Shaping a minibinder for a focal adhesion targeting domain

The target is a focal adhesion kinase targeting (FAT) domain-containing protein from Euteleostomi.

Target sequence: MLWDDIPEPEFPKKPQNPSQIEGTQKLLNKDLANLISKMRLAQQNSGTSLSSEFQRQMLTASHALAVDAKNLLDAVDQAKLQANLAKPCSE

Starting binder: MEEEEEEIDDDDLDKIIKALEKDIDEFFDLADKVIDNPDSDDEDEDIVKKIFKTLIKIIKLLAKFLKHLGGSDDIKFLIEIYKIFKS

Predicted structure:
Amino acid sequence: MLWDDIPEPEFPKKPQNPSQIEGTQKLLNKDLANLISKMRLAQQNSGTSLSSEFQRQMLTASHALAVDAKNLLDAVDQAKLQANLAKPCSE
Amino acid sequence: MEEEEEEIDDDDLDKIIKALEKDIDEFFDLADKVIDNPDSDDEDEDIVKKIFKTLIKIIKLLAKFLKHLGGSDDIKFLIEIYKIFKS
């Protein structure tokens, strides 16, 4: 049986950007863990002179989280758009 | 309504952190589903909306946490975060 010219099966073309989404998720995981840590430090130091410093660190972590979360949403939107290449045509 | 009890209360802060950790767990669960199955269409097609809603909950909790700490600009913080998601 010599079937080295078997045609390739045609599977649905999916967007193949899992590394972008996974990379963004890893950043978000670190951002959220860091945020929780800073929130606890701010809580523990709320009555001390360090409260403002940990609040600033918390706000910085929140901003990083927001940026990375937006990037995740954009990556997911792009992956869904690529999966729906020709929505009106791909009936 | 300045009901946020100007007094910093560790119980309120702990509640906010617990709610945030719960929303973080949901966020990662949703994001993991997207990574594993980006072409899901039914409920998972709405997963972007679920992720966005979960992030909004997280942001609201952060603003509430800032307010309980006596932070100065919880409203400005919310606006800046919202602009990131809206862009």
């Amino acid at each position: 049986m010599l079937w080295d010219d078997i045609p390739e099966p045609e599977f649905p073309k999916k967007p193949q950007n899992p590394s972008q989404i996974e990379g963004t998720q890893k950043l978000l995981n670190k951002d959220l863990a860091n945020l929780i840590s800073k929130m606890r430090l701010a809580q523990q130091n709320s009555g001390t002179s360090l409260s403002s410093e940990f609040q600033r660190q918390m706000l910085t972590a929140s901003h990083a989280l927001a940026v990375d979360a937006k990037n995740l949403l954009d990556a997911v939107d792009q992956a869904k758009l690529q999966a729906n290449l020709a929505k009106p045509c791909s009936e | 309504m300045e009901e946020e009890e100007e007094e910093i209360d560790d119980d309120d802060l702990d509640k906010i952190i617990k709610a945030l950790e719960k929303d973080i767990d949901e966020f990662f669960d949703l994001a993991d589903k997207v990574i594993d199955n980006p072409d899901s269409d039914d409920e998972d097609e709405d997963i972007v909306k679920k992720i966005f809603k979960t992030l909004i909950k997280i942001i609201k909790l952060l603003a509430k946490f800032l307010k309980h700490l006596g932070g100065s600009d919880d409203i400005k913080f919310l606006i800046e975060i919202y602009k990131i998601f809206k862009s």

All structures and binding effects described here are predicted by computer rather than measured in a laboratory.

What happens when the binder takes V34A, F65L and L69Q together? V34 rests on the target's I21 and V76, F65 on its M39 and M58, and L69 on its A42 and Q55. The modelled interface deteriorates, and the variant has no reliable placement. Two nonpolar side chains shrink and another turns polar, so lost packing is a plausible cause.

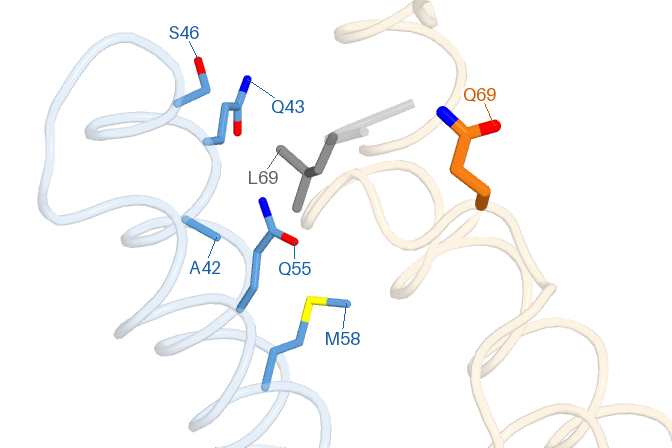
L69Q overlaid on the earlier pose near target A42, Q43 and Q55, with the old side chain gray, the new one orange and target residues blue. These views use one predicted model apiece and draw its polar contacts as dashes; the text follows the consensus of the predictions, so the two can differ.

How do I17H and L62F compare with the parent, meaning the best design so far? The binder's I17 touches target M39 and R40, and its L62 touches target L35 and M39. The pair underperforms in silico, leaving the binding position uncertain. Either ring may fit poorly around the target's M39.

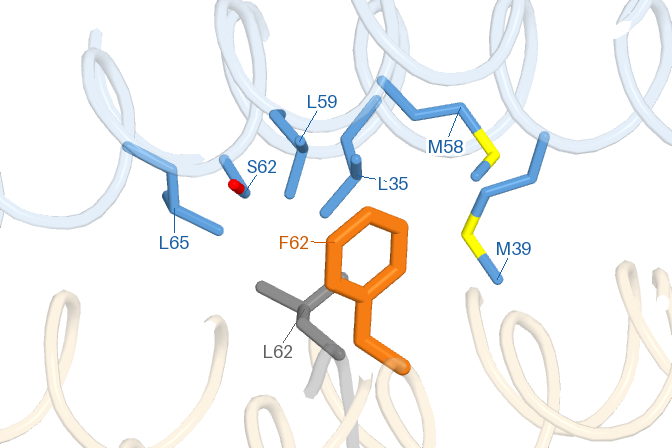
L62F beside target L35, M39 and M58.

Does E7K matter, in a binder loop where the glutamate makes no lasting contact with the target? The modelled interface improves, and this design becomes the parent. The lysine makes no lasting contact either, so contacts do not explain the gain. Reducing the binder's considerable negative charge might contribute.

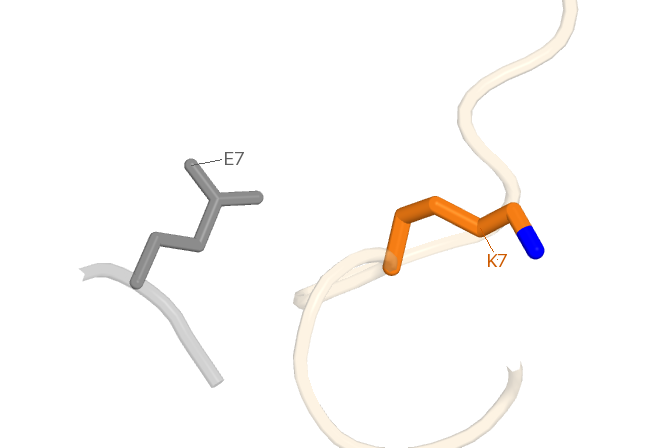
E7K with the old binder overlaid on the new pose and no target residue close enough to draw.

What about F65Y with L69A? In the binder's second helix, F65 lies against target M39 and M58, and L69 against target A42 and Q55. The modelled interaction gets much weaker, with no dependable pose. A hydroxyl may be hard to bury between methionines, while alanine probably falls short of the surface leucine covers.

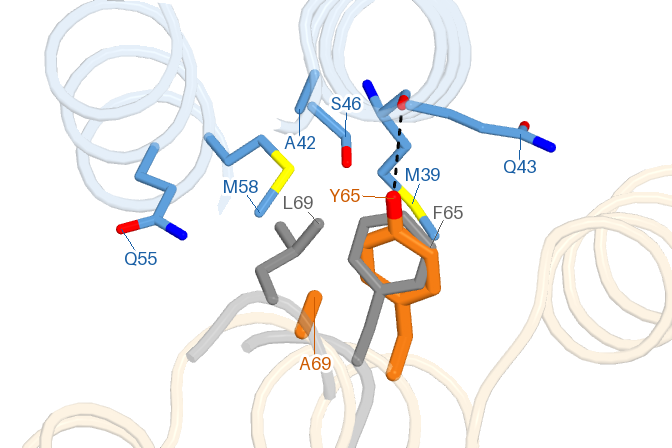
F65Y and L69A near target M39, A42, Q55 and M58.

How does the binder respond to F65A and I84L? F65 covers the same target methionines, while I84, in the third helix, meets target H63, A66, V67 and K70. This step is predicted to be severely damaging, and no convincing complex forms. Removing the ring could leave a hollow, though the reshaped side chain at 84 may share the blame.

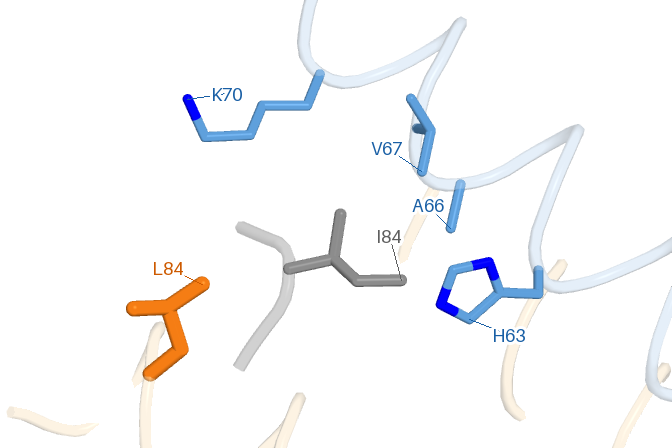
I84L overlaid on the earlier pose, near target H63, A66, V67 and K70.

What does F85E do by itself? The binder's F85 spreads across target A66, A69, K70 and L73. The variant underperforms in silico and lacks a trustworthy pose. Although a target lysine is nearby, this patch is largely nonpolar, and covering it with a carboxylate probably costs more than any charge attraction returns.

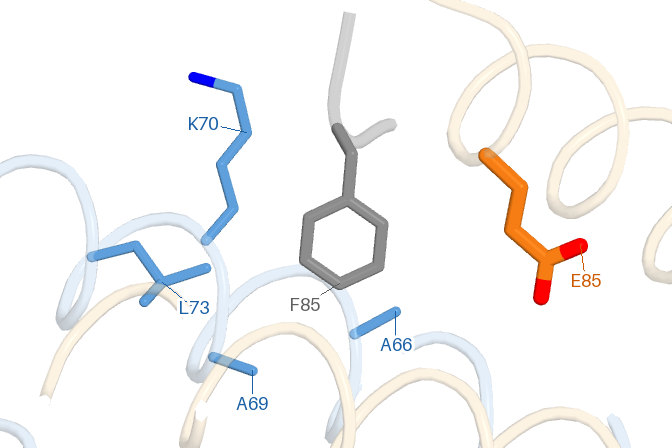
F85E overlaid on the earlier pose, beside target A66, A69, K70 and L73.

What follows from L13F and L69F? Binder L13 leans on target Q43, and binder L69 on target A42 and Q55. The modelled interface deteriorates sharply, and the binder's placement becomes unclear. A ring could crowd the space at 69, but this step cannot separate the two replacements.

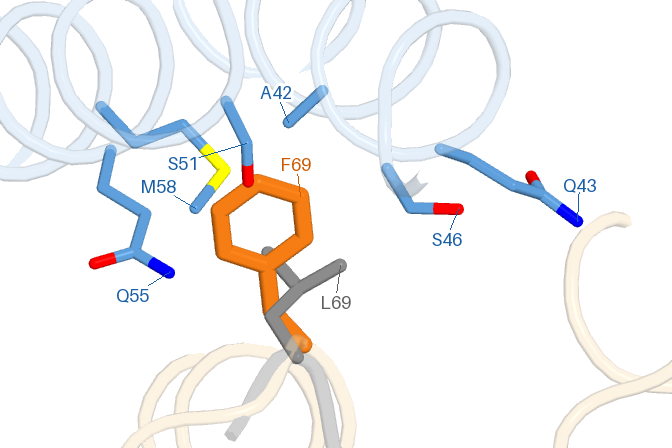
L69F near target A42, Q43 and Q55.

How do F28M and D41K fare? F28, in the binder's first helix, contacts target Q25, L28, N29 and L32, while its loop residue D41 has no steady partner. The modelled interaction gets stronger, and both replacements enter the parent. M28 keeps target Q25, L28 and N29, and binder I24 gains target L65, though binder I51 loses target L73. K41 stays clear of the interface. Methionine's flexibility or the charge reversal could be responsible.

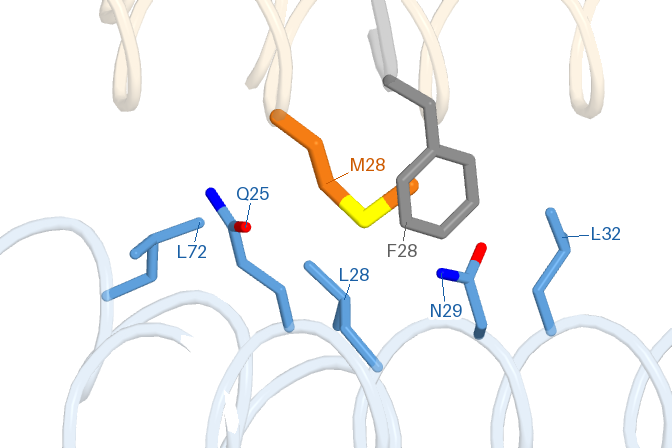
F28M among target Q25, L28, N29 and L32.

What comes of D14N, E21S and F27Y, all in the first helix? The binder's D14 forms a salt bridge with target R40, E21 touches target I36, and F27 sits against target L28, A69 and L72. The combination underperforms badly in silico, with no settled pose. It removes a charge pair, shortens a side chain and brings a hydroxyl to a nonpolar patch, any of which might hurt.

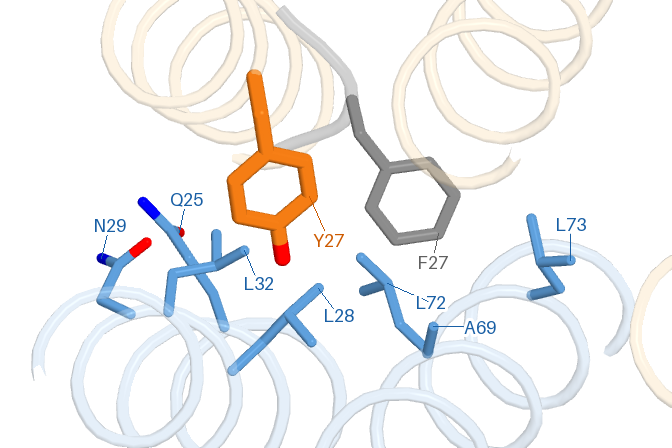
F27Y near target L28, A69 and L72.

And D14H together with F85D? Binder D14 pairs with target R40, and binder F85 rests on target A66, A69 and K70. These replacements are predicted to be highly damaging. The binder adopts a different pose in which neither new residue holds on to the target. As with glutamate, an acid probably suits position 85 poorly, although the missing salt bridge may also count.

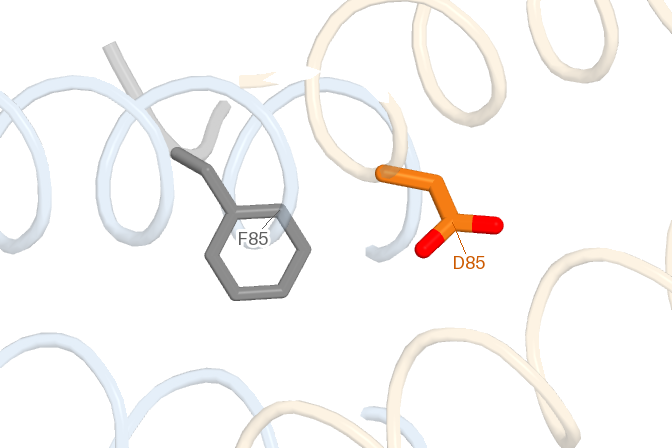
F85D with the old binder overlaid on the new pose and no target residue within drawing range.

What is the effect of E21F, E45K and L66D? On the binder, E21 meets target I36, E45 only grazes target K80, and L66 lies on target M58 and L59. The modelled interaction becomes far weaker, and no reliable arrangement emerges. Aspartate at 66 is a natural suspect, since it puts charge against nonpolar side chains and favors helices less than leucine, but it is not tested alone.

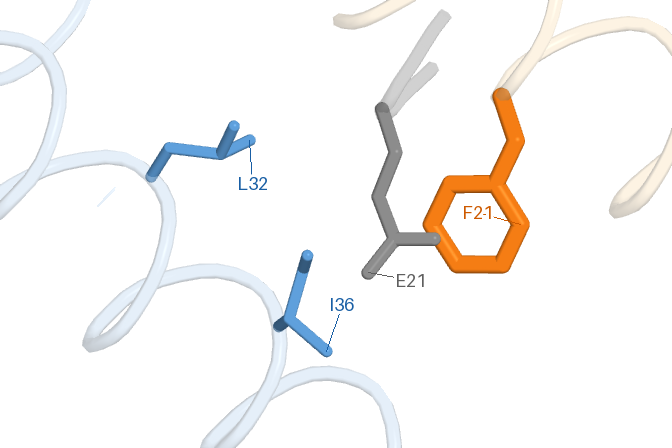
E21F overlaid on the earlier pose, next to target L32 and I36.

Where do I17K and E80M lead? Binder I17 fits against target I36, M39 and R40, while binder E80 makes no regular contact. The modelled interface deteriorates and the pose changes. K17 now touches target L73 and forms a salt bridge with target D77, and M80 remains unengaged. Lysine may be unwelcome at the original, mostly nonpolar site beside an arginine.

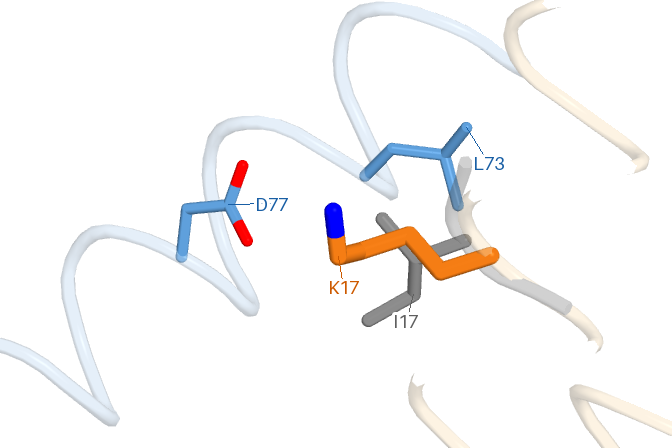
I17K with the old binder overlaid on the new pose, near target L73 and D77.

How does the trio I17V, L69I and F85Y perform? Binder I17 contacts target I36, M39 and R40, and binder F85 contacts target A66, A69 and K70. Binder L69 touches target A42 and Q55, with a backbone hydrogen bond to the latter. The design underperforms heavily in silico and has no clear pose. Each change looks conservative, but a shorter side chain, a shifted branch and an added hydroxyl may together spoil the fit.

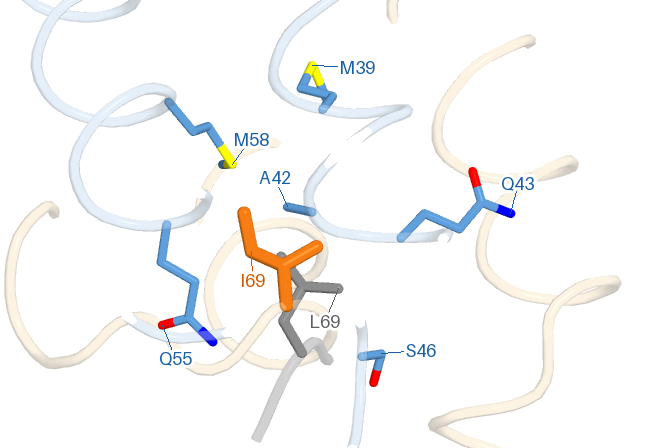
L69I overlaid on the earlier pose, near target A42, Q43 and Q55.

What changes with L20M, P38D and F85L? The binder's L20 touches target L32, L35 and M39, its loop residue P38 touches target A79 and A83, and F85 covers target A66, A69 and K70. The step is predicted to be tolerated, about level with the parent, which stays. M20 retains target L35 and M39, L85 retains only target A66, and D38 has no steady contact. Binder E21 takes over from D14 in pairing with target R40. Staying nonpolar at 20 and 85 may preserve enough packing.

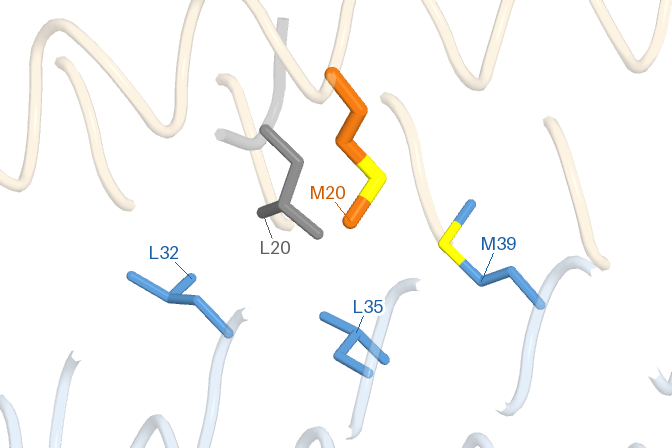
L20M beside target L32, L35 and M39.

What do I51V, L62V and L69E do along the second helix? Binder I51 meets target V76, L62 meets target L35 and M39, and L69 meets target A42 and Q55. The modelled interface deteriorates greatly, leaving the pose unresolved. The valines offer less reach and less helix stability, and glutamate adds charge at a packing position, so several causes are possible.

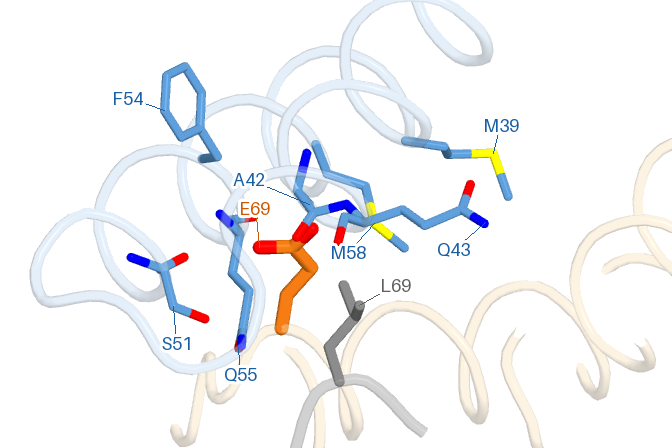
L69E overlaid on the earlier pose, near target A42, Q55 and M58.

How does the parent take M28A and D39H? Its M28 lies across target Q25, L28 and N29, while its loop residue D39 just brushes target A83 and K87. The pair is predicted to be very damaging, with no credible placement. Alanine probably cannot fill the space that phenylalanine and methionine both occupy, though a loop effect cannot be excluded.

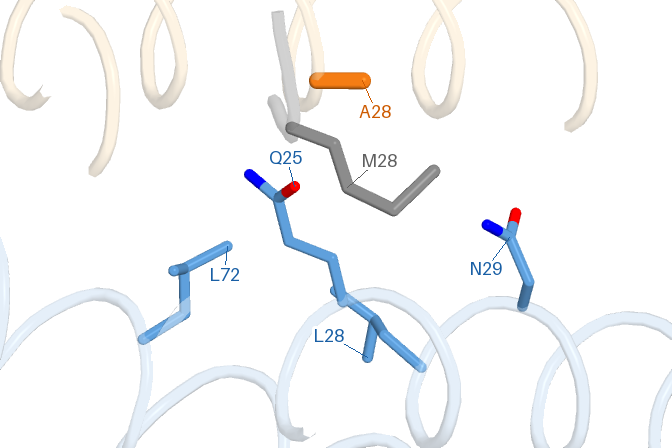
M28A overlaid on the earlier pose, beside target Q25, L28 and N29.

What results from F27L, M28F and L78I? Binder F27 contacts target L28, A69 and L72, M28 contacts target Q25, L28 and N29, and L78 has no consistent target partner. This design outperforms the parent in silico and replaces it. L27 only skims target L72, the restored F28 keeps methionine's partners, and I78 stays off the interface. Binder V48 and I51 gain target L73, while binder L20 loses target M39. A smaller residue at 27 may let the helices settle differently, but no single replacement earns the credit.

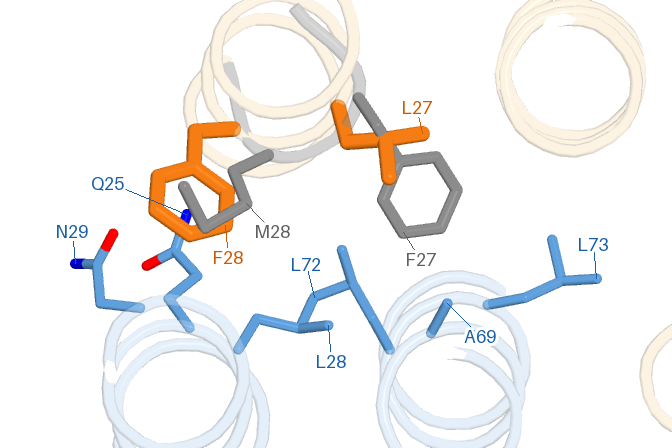
M28F and F27L near target Q25, L28, N29 and L72.

What about I8M, L13F and I51M? The binder's loop residue I8 touches target Q43 and hydrogen bonds to it through the backbone, L13 meets target M39, R40 and Q43, and I51 meets target L73 and V76. The step is predicted to be advantageous, and all three are carried forward. M8 still touches target Q43 without that bond, F13 keeps leucine's partners, and M51 extends to target L72, which binder F28 also gains. Longer or larger nonpolar side chains may fill the interface better. L13F's presence here also suggests that L69F drove the earlier paired loss, though the parent differs.

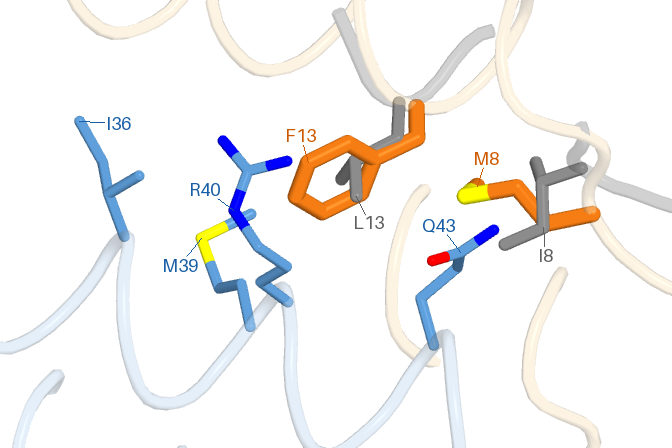
L13F and I8M near target M39, R40 and Q43.

How do P38D, V48R and F52V play out? Binder P38 lightly touches target A83, V48 lies on target L73 and D77, and F52 on target L73. The modelled interaction gets weaker, so the parent is kept. R48 forms a salt bridge with target D77 but leaves target L73, which the smaller V52 still touches, and D38 has no steady partner. The new charge pair may not repay the thinner nonpolar cover.

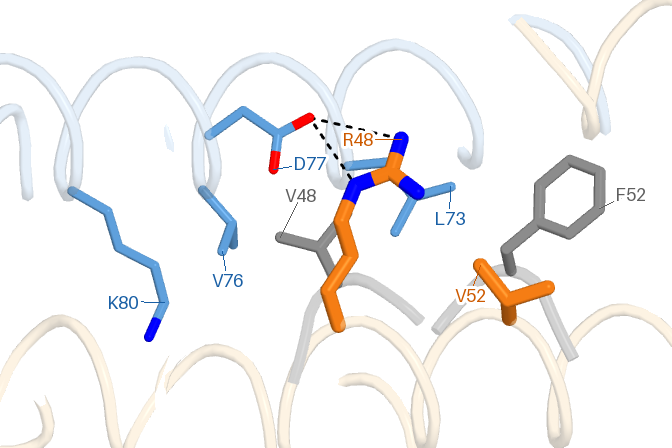
V48R and F52V near target L73, V76 and D77.

The best design overall is that parent, carrying E7K, I8M, L13F, F27L, D41K, I51M and L78I. It far outperforms the starting binder in silico, and its interface is predicted with confidence.

Final binder: MEEEEEKMDDDDFDKIIKALEKDIDELFDLADKVIDNPDSKDEDEDIVKKMFKTLIKIIKLLAKFLKHLGGSDDIKFIIEIYKIFKS

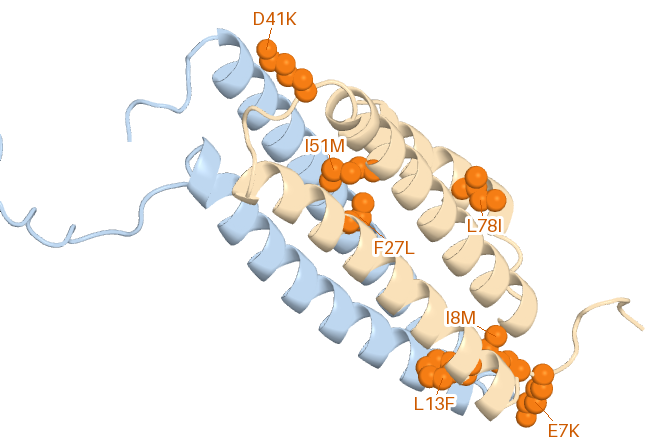
The whole final complex, with the target pale blue, the binder pale orange and side chains that differ from the start as orange spheres.

For this target, the predictions favor a broad nonpolar face built from all three binder helices. In the first, F13 and I17 cover the region around target M39, L20 and I24 meet target L32, and position 28 suits a large side chain, phenylalanine or methionine, against target Q25, L28 and N29. In the second, V48, M51 and F52 gather around target L73, while L62, F65, L66 and L69 cover target L35, M39, A42, M58 and L59. In the third, F77 meets target L59 and S62, and I81, I84 and a nonpolar residue at 85 meet target A66. Polar links complete the model, from binder D10, D32 and D44 to target Q43, Q25 and K80 respectively.

The predictions favor keeping binder F65 and L69, since every variant altering either does worse, although always with other replacements present. They argue against acids at 85 and, less directly, against charge at 17 or 66, alanine at 28, and trading nonpolar packing for a salt bridge. Away from the contact face, they favor lysine over glutamate at binder position 7.